# Side-chain substitutions in a minibinder against a DUF6916 protein

The target was a DUF6916 family protein from Alphaproteobacteria, or possibly one domain of it.

Target sequence: METLTTLTIKTFEALGDNNFILRAQNGEDTLTLELIEVKAMGQAEREGGAFAILFQGPPQPKLDQATYGLEHSELGTVALFLVPVAEKAVGFQYEAIFT

Starting 91-residue minibinder: SKEEAAIKIFNRMAEALKRLIPGIDDEEKFKKIKEEFLEAAPNLENLDMIFNALIALLFKDFGLDYEKEEHKSVLNELIKEFREAKKEIEA

Modelled complex:
Amino acid sequence: METLTTLTIKTFEALGDNNFILRAQNGEDTLTLELIEVKAMGQAEREGGAFAILFQGPPQPKLDQATYGLEHSELGTVALFLVPVAEKAVGFQYEAIFT
Amino acid sequence: SKEEAAIKIFNRMAEALKRLIPGIDDEEKFKKIKEEFLEAAPNLENLDMIFNALIALLFKDFGLDYEKEEHKSVLNELIKEFREAKKEIEA
């Protein structure tokens, strides 16, 4: 698993695939979170500055704020603290912060 | 301990935020955020991840917008305060 300290805003901007997969504990059910936005937040010790990423999820299930392991074809499994920040007709949106 | 570090980080960030945004001192909201943050902190591997989670919670629950210049400035100051707290914890 990549550490959060090695990820930069450019890492996410360069991804060829925006789909991140969260697997249920039963190993069979999956949930796709689509990376829809990467926003710069200002200066930080992190190379490239602080940033936020926004995921679009489906209407169900709603994820509680917590740390999730998200699988990505280019990044492997990344542990992210996700906070539900919006409810849209097409589903809930979640944000992760990198400072 | 990690819990002690998380409490210290929270208290420093809450105190700084109250200074930086006059009128933000909502005792019930800070109490709620502290409870949520301390529940999440044991599952986070290092102080940087703990701080990132706290920032996400504070901005969400207080409706702060990091695209707003005023709130970007607040974030920059909170990052500075965290660096000082981290030094103290790791000393």

All structures were modelled, and each change's effect on binding was calculated rather than measured.

The binder laid helix 3 across the target's strands, with Ala53, Ala56 and Leu57 covering target Phe81 and Ile97, and Asn52 meeting the target's last residue, Thr99. Helix 2 flanked this patch, while binder Tyr66, in a loop, and Leu75, on helix 4, rested against target Met41. Each trial altered the working design, meaning the best binder so far.

## Trial 1: I55V and L57F

Predicted binding was weaker with I55V and L57F, both on helix 3. Ile55 had grazed target Ile97, and Leu57 had leaned on target Phe81. The variant could not be placed reliably, so crowding by the new ring was only a possible cause.

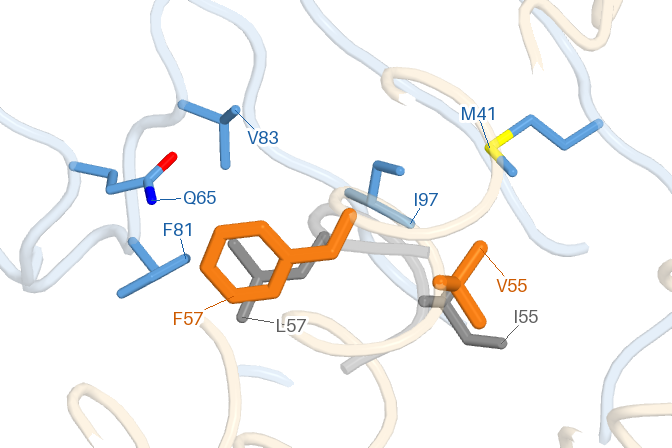
L57F and I55V near target Phe81 and Ile97, with old side chains gray, new ones orange and target residues blue. Throughout, dashed lines are the polar contacts of just the one model drawn; the description keeps to bonds found in a majority of the models.

## Trial 2: E67D

E67D was predicted to be harmless but no real gain, and was not kept. In its loop, Glu67 had touched target Lys39 while lying near the like-charged target Glu37. The shorter aspartate avoided that neighbor and formed a salt bridge with Lys39, apparently to little effect.

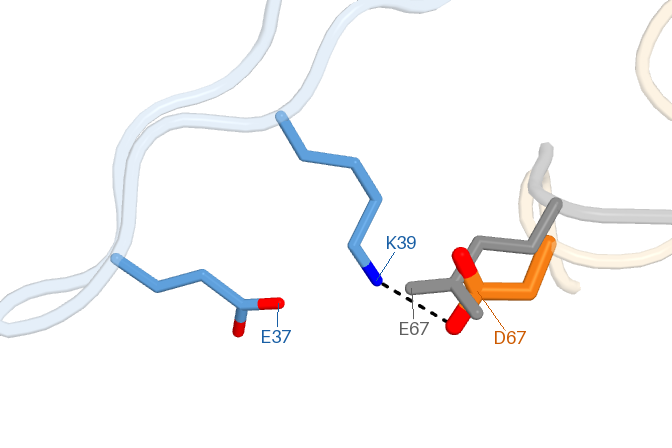
E67D beside target Glu37 and Lys39.

## Trial 3: A40L and N52L

The calculation strongly disfavored A40L with N52L. Ala40, on helix 2, had contacted target Phe81, and Asn52 had hydrogen-bonded to target Thr99. No dependable arrangement emerged; added bulk at 40 or lost polarity at 52 could have been responsible.

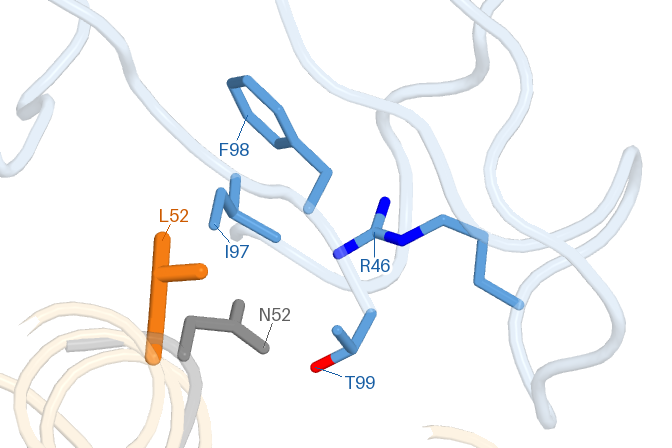
N52L among target Arg46, Ile97, Phe98 and Thr99.

## Trial 4: I55Y

I55Y was predicted to destabilize the complex. Ile55 had only brushed target Ile97, and the tyrosine variant's placement was uncertain, so the contacts did not explain the loss.

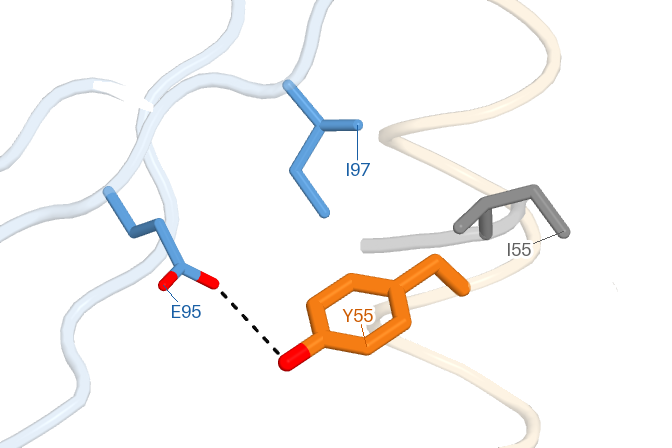
I55Y near target Glu95 and Ile97.

## Trial 5: A40I and K60Y

With A40I and K60Y, predicted binding was far weaker. Ala40 had sat against target Phe81, while Lys60, on helix 3, had lain along target Val83 and hydrogen-bonded to the backbone of target Pro84. Either bulkier replacement might have fitted poorly, but there was no trustworthy model to inspect.

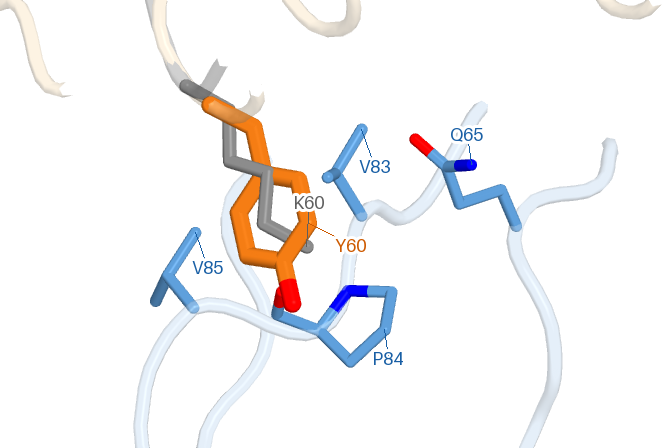
K60Y beside target Val83, Pro84 and Val85.

## Trial 6: K60T and L75D

K60T with L75D was predicted to be very harmful, and the binder's position became uncertain. Threonine probably lacked the lysine's reach toward target Pro84, and aspartate put a charge where leucine had covered the nonpolar target Met41.

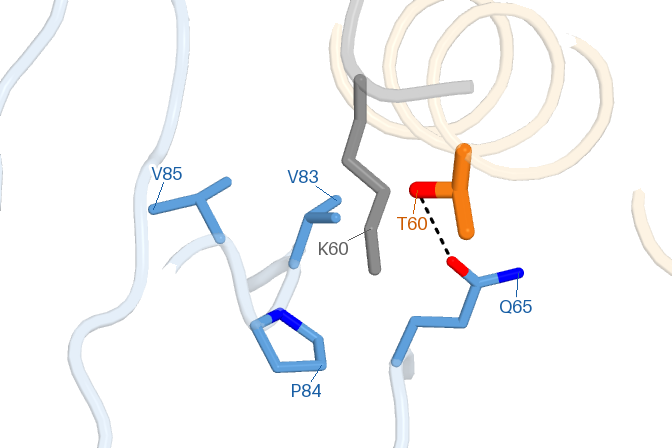
K60T near target Val83, Pro84 and Val85.

## Trial 7: N52F and Y66F

Together, N52F and Y66F were predicted to destabilize the complex greatly. Asn52 had hydrogen-bonded to target Thr99, and Tyr66 to target Glu95. A phenylalanine side chain can make neither bond, which may be why no convincing complex resulted.

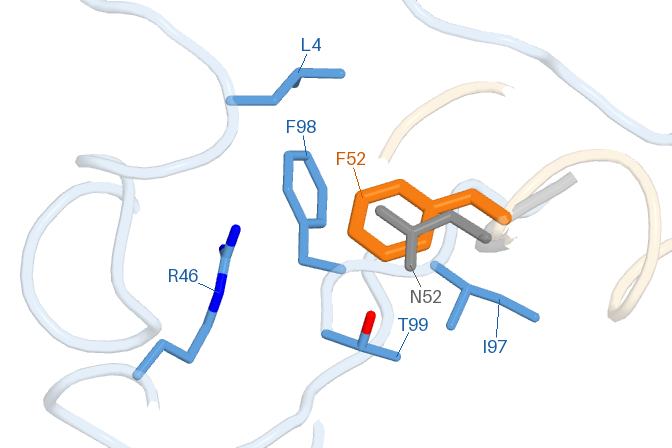
N52F among target Leu4, Arg46, Ile97, Phe98 and Thr99.

## Trial 8: N52D

N52D made predicted binding far stronger and entered the working design. Aspartate, nearly the same shape as asparagine, kept the packing against target Ile97, Phe98 and Thr99 and the hydrogen bonds to Thr99. It also formed a salt bridge with target Arg46. Adding a complementary charge without disturbing the fit was the likely source of the gain.

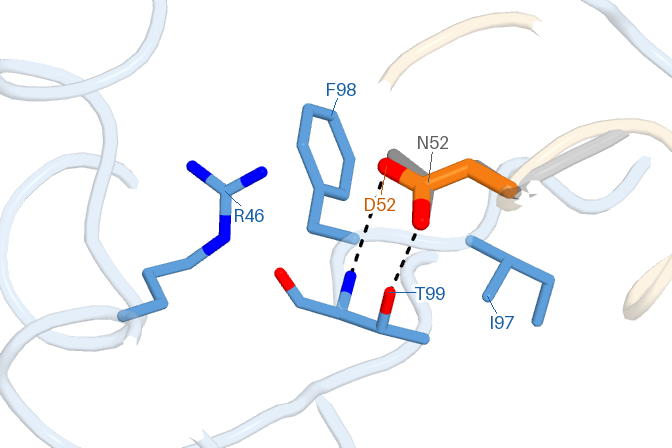
N52D with target Arg46, Ile97, Phe98 and Thr99.

## Trial 9: L75A

L75A was disfavored by the calculation. Alanine scarcely reached target Met41, which leucine had covered, and binder Arg83 lost its salt bridge to target Glu45. A new contact between binder Ile79 and target Thr99 apparently did not compensate.

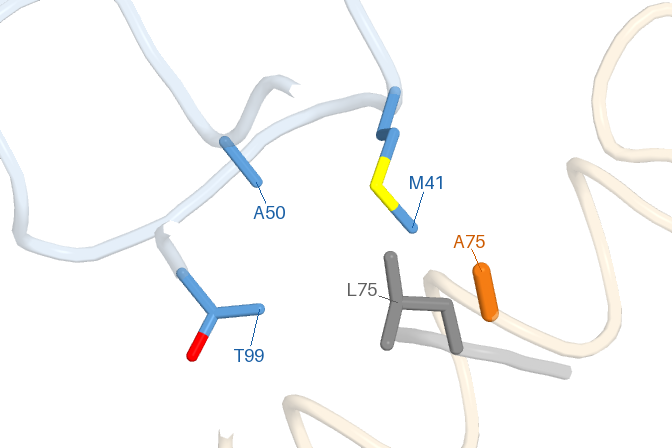
L75A near target Met41, Ala50 and Thr99.

## Trial 10: M49W and K60V

Predicted binding became much weaker with M49W and K60V. Toward opposite ends of helix 3, Met49 had touched target Leu4, and Lys60 target Val83 and Pro84. The variant had no reliable placement, and neither substitution could be singled out.

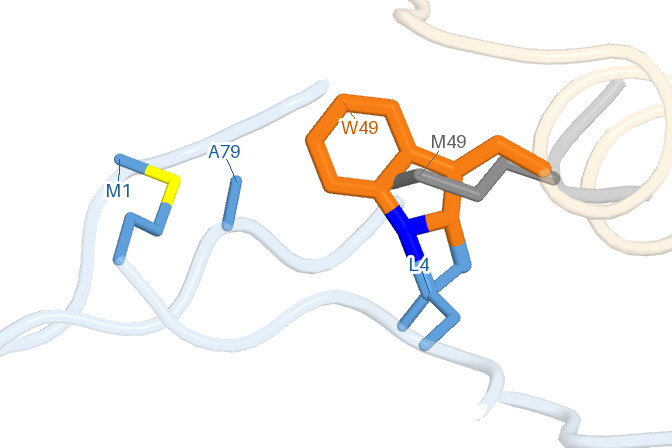
M49W beside target Met1, Leu4 and Ala79.

## Trial 11: N43D and K60W

The pair N43D and K60W was predicted to be harmful. Asp43, on helix 2, met target Thr67 more fully than asparagine had. Trp60 spread over target Val83, Pro84 and Val85 but gave up the backbone hydrogen bond. Elsewhere, the binder gained contacts with target Gln65, Thr67 and Phe81 and lost some with Leu4, Ala52 and Ile97, suggesting an unprofitable shift in how it sat.

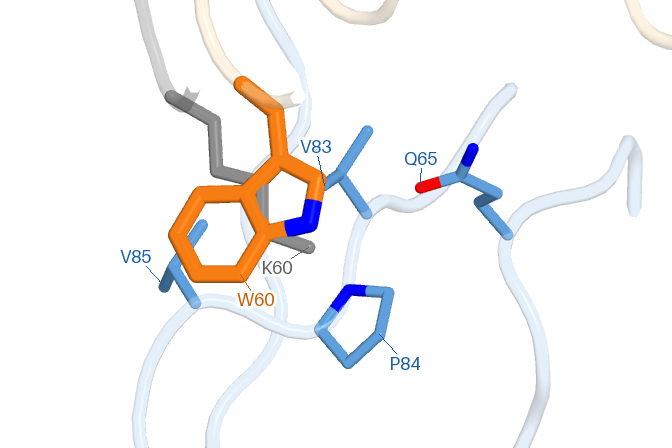
K60W with target Gln65, Val83, Pro84 and Val85.

## Trial 12: N46D and L75W

N46D with L75W was heavily disfavored by the calculation. Loop position 46 had no persistent target contact before or after. Trp75 retained target Met41, added Ala50 and Thr99, and hydrogen-bonded to the Gln43 backbone, while binder Tyr66 lost its packing against target Glu95. These contacts did not readily explain so large a loss.

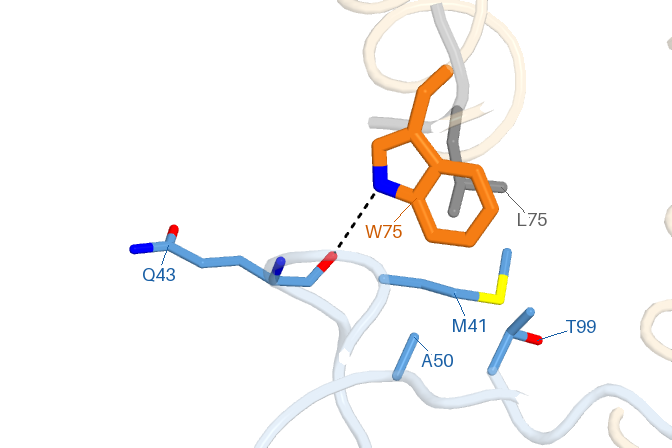
L75W among target Met41, Gln43, Ala50 and Thr99.

## Trial 13: A53M

A53M was predicted to destabilize the complex severely. The alanine's methyl group had rested on target Phe81, and with methionine no credible arrangement was found. There was probably too little room under helix 3 for a long side chain.

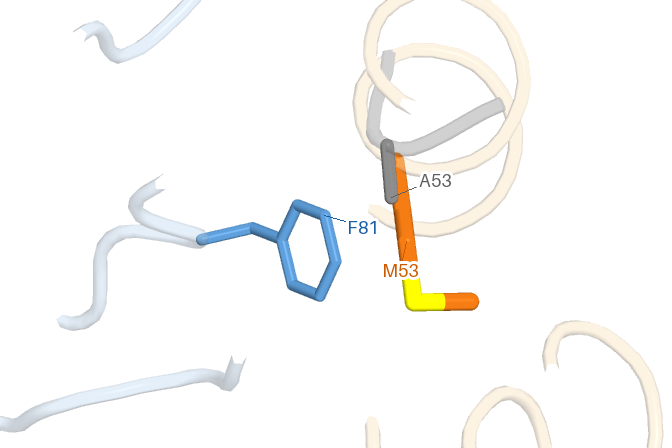
A53M beside target Phe81.

## Trial 14: A53G and L75S

Combining A53G and L75S left predicted binding far weaker. Both removed nonpolar surface, which had faced target Phe81 and Met41 respectively. Lost packing was a plausible cause, though the model was too uncertain to show it.

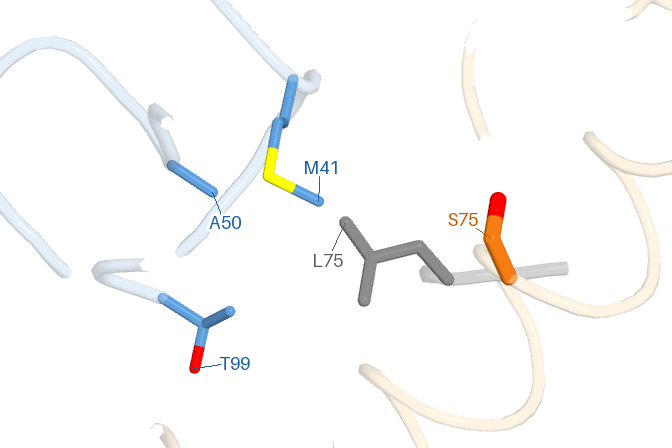
L75S near target Met41, Ala50 and Thr99.

## Trial 15: L75G

L75G was predicted to be harmful. Glycine lost the hold on target Met41, although binder Ile79 again picked up target Thr99. As with alanine, the result suggested that this site needed leucine's hydrophobic reach.

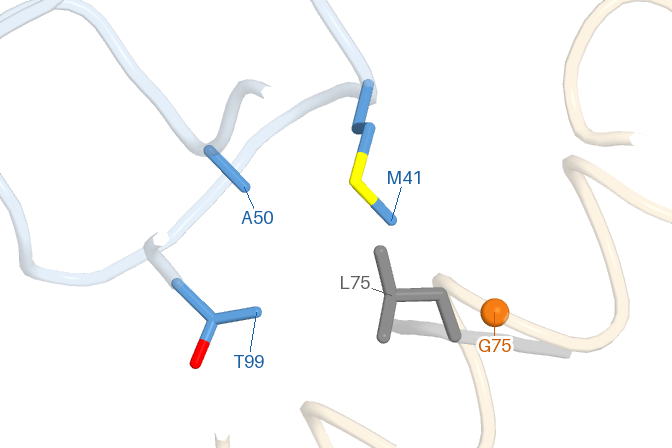
L75G with target Met41, Ala50 and Thr99.

## Trial 16: Y66H

The calculation favored Y66H, which joined N52D in the working design. Histidine kept the contacts with target Lys39 and Met41 and the hydrogen bond to Glu95, but let go of target Ala52 and Ile97. Binder Phe59 now reached target Met41, and binder Leu75 and Ile79 reached target Thr99, while binder Glu67 lost a salt bridge it had by then formed with Lys39. The smaller polar ring may have let the neighboring helices settle closer.

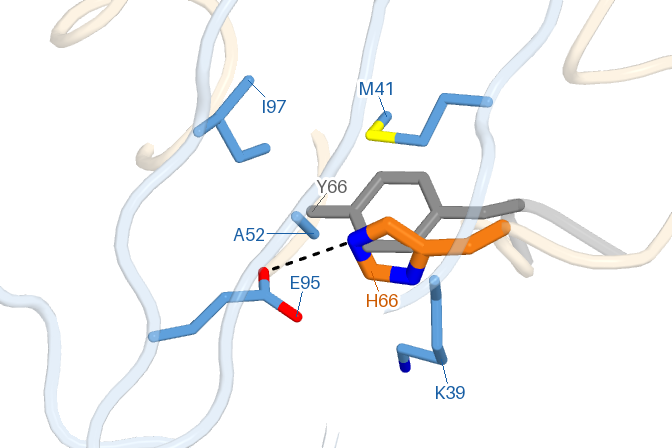
Y66H among target Lys39, Met41, Ala52, Glu95 and Ile97.

## Trial 17: F59Y and A91S

F59Y and A91S were predicted to stabilize the complex, and both were carried forward. On helix 3, Tyr59 kept the phenylalanine's contact with target Met41 and added Ile97, while binder Ile55 gained target Thr99. The binder's terminal residue 91 made no lasting target contact in either form, so F59Y was the likelier contributor, though it was not tested alone.

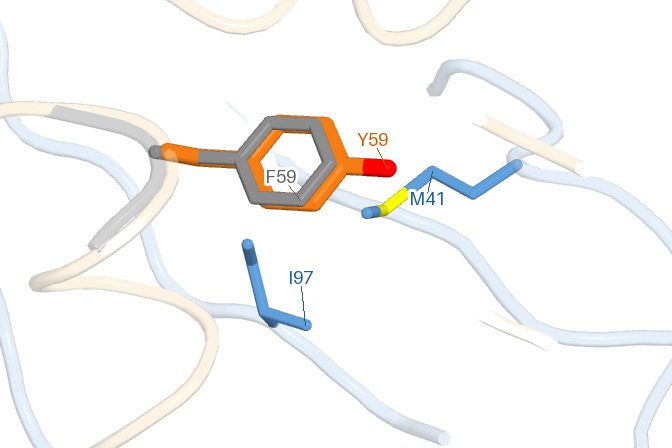
F59Y beside target Met41 and Ile97.

## Trial 18: A53G

On its own, A53G made predicted binding much weaker. Glycine hardly touched target Phe81, where alanine had packed. Binder Leu44, Ile55 and Tyr59 also lost contacts, although His66 and Glu67 gained some. The methyl group probably helped seat helix 3, and glycine may also have loosened the helix itself.

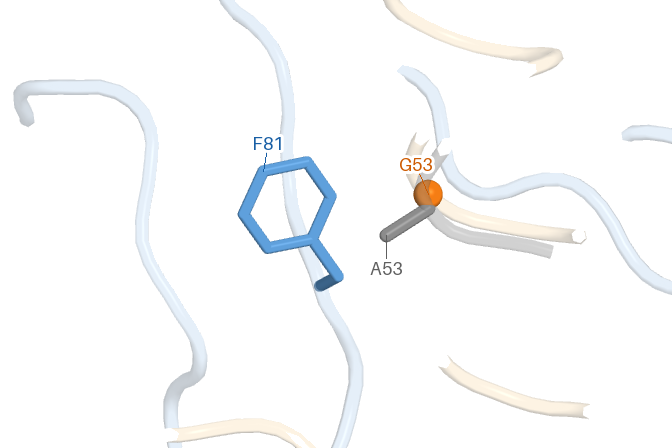
A53G next to target Phe81.

## The final design

The best design came from trial 17 and carried N52D, F59Y, Y66H and A91S. Its predicted binding was far stronger than the starting design's, and its interface was modelled with confidence.

Final sequence: SKEEAAIKIFNRMAEALKRLIPGIDDEEKFKKIKEEFLEAAPNLENLDMIFDALIALLYKDFGLDHEKEEHKSVLNELIKEFREAKKEIES

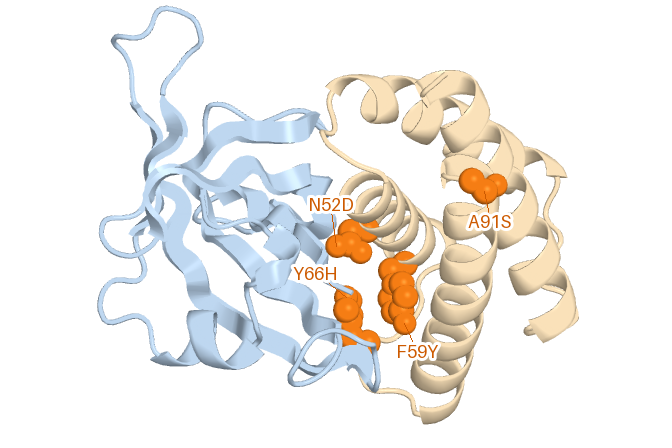
The whole final complex, with the target pale blue, the binder pale orange and side chains that differ from the start as orange spheres.

## What this target wants from a binder

The predictions favored a close nonpolar fit over target Phe81, Ile97 and Met41, bordered by matched polar groups. The clearest preference was for aspartate at binder position 52, engaging target Arg46 and Thr99. Against target Phe81, position 53 did best with alanine, and both methionine and glycine fared far worse. Around target Met41, the calculation favored leucine at 75, a histidine at 66 that still hydrogen-bonded to target Glu95, and probably tyrosine at 59.

The predictions argued against shrinking binder Leu75 or putting tyrosine at 55. With less certainty, because these substitutions came in pairs, they also disfavored hydrophobic residues at 52, added bulk at 40, tryptophan or aspartate at 75, and replacing Lys60, which lay along target Val83.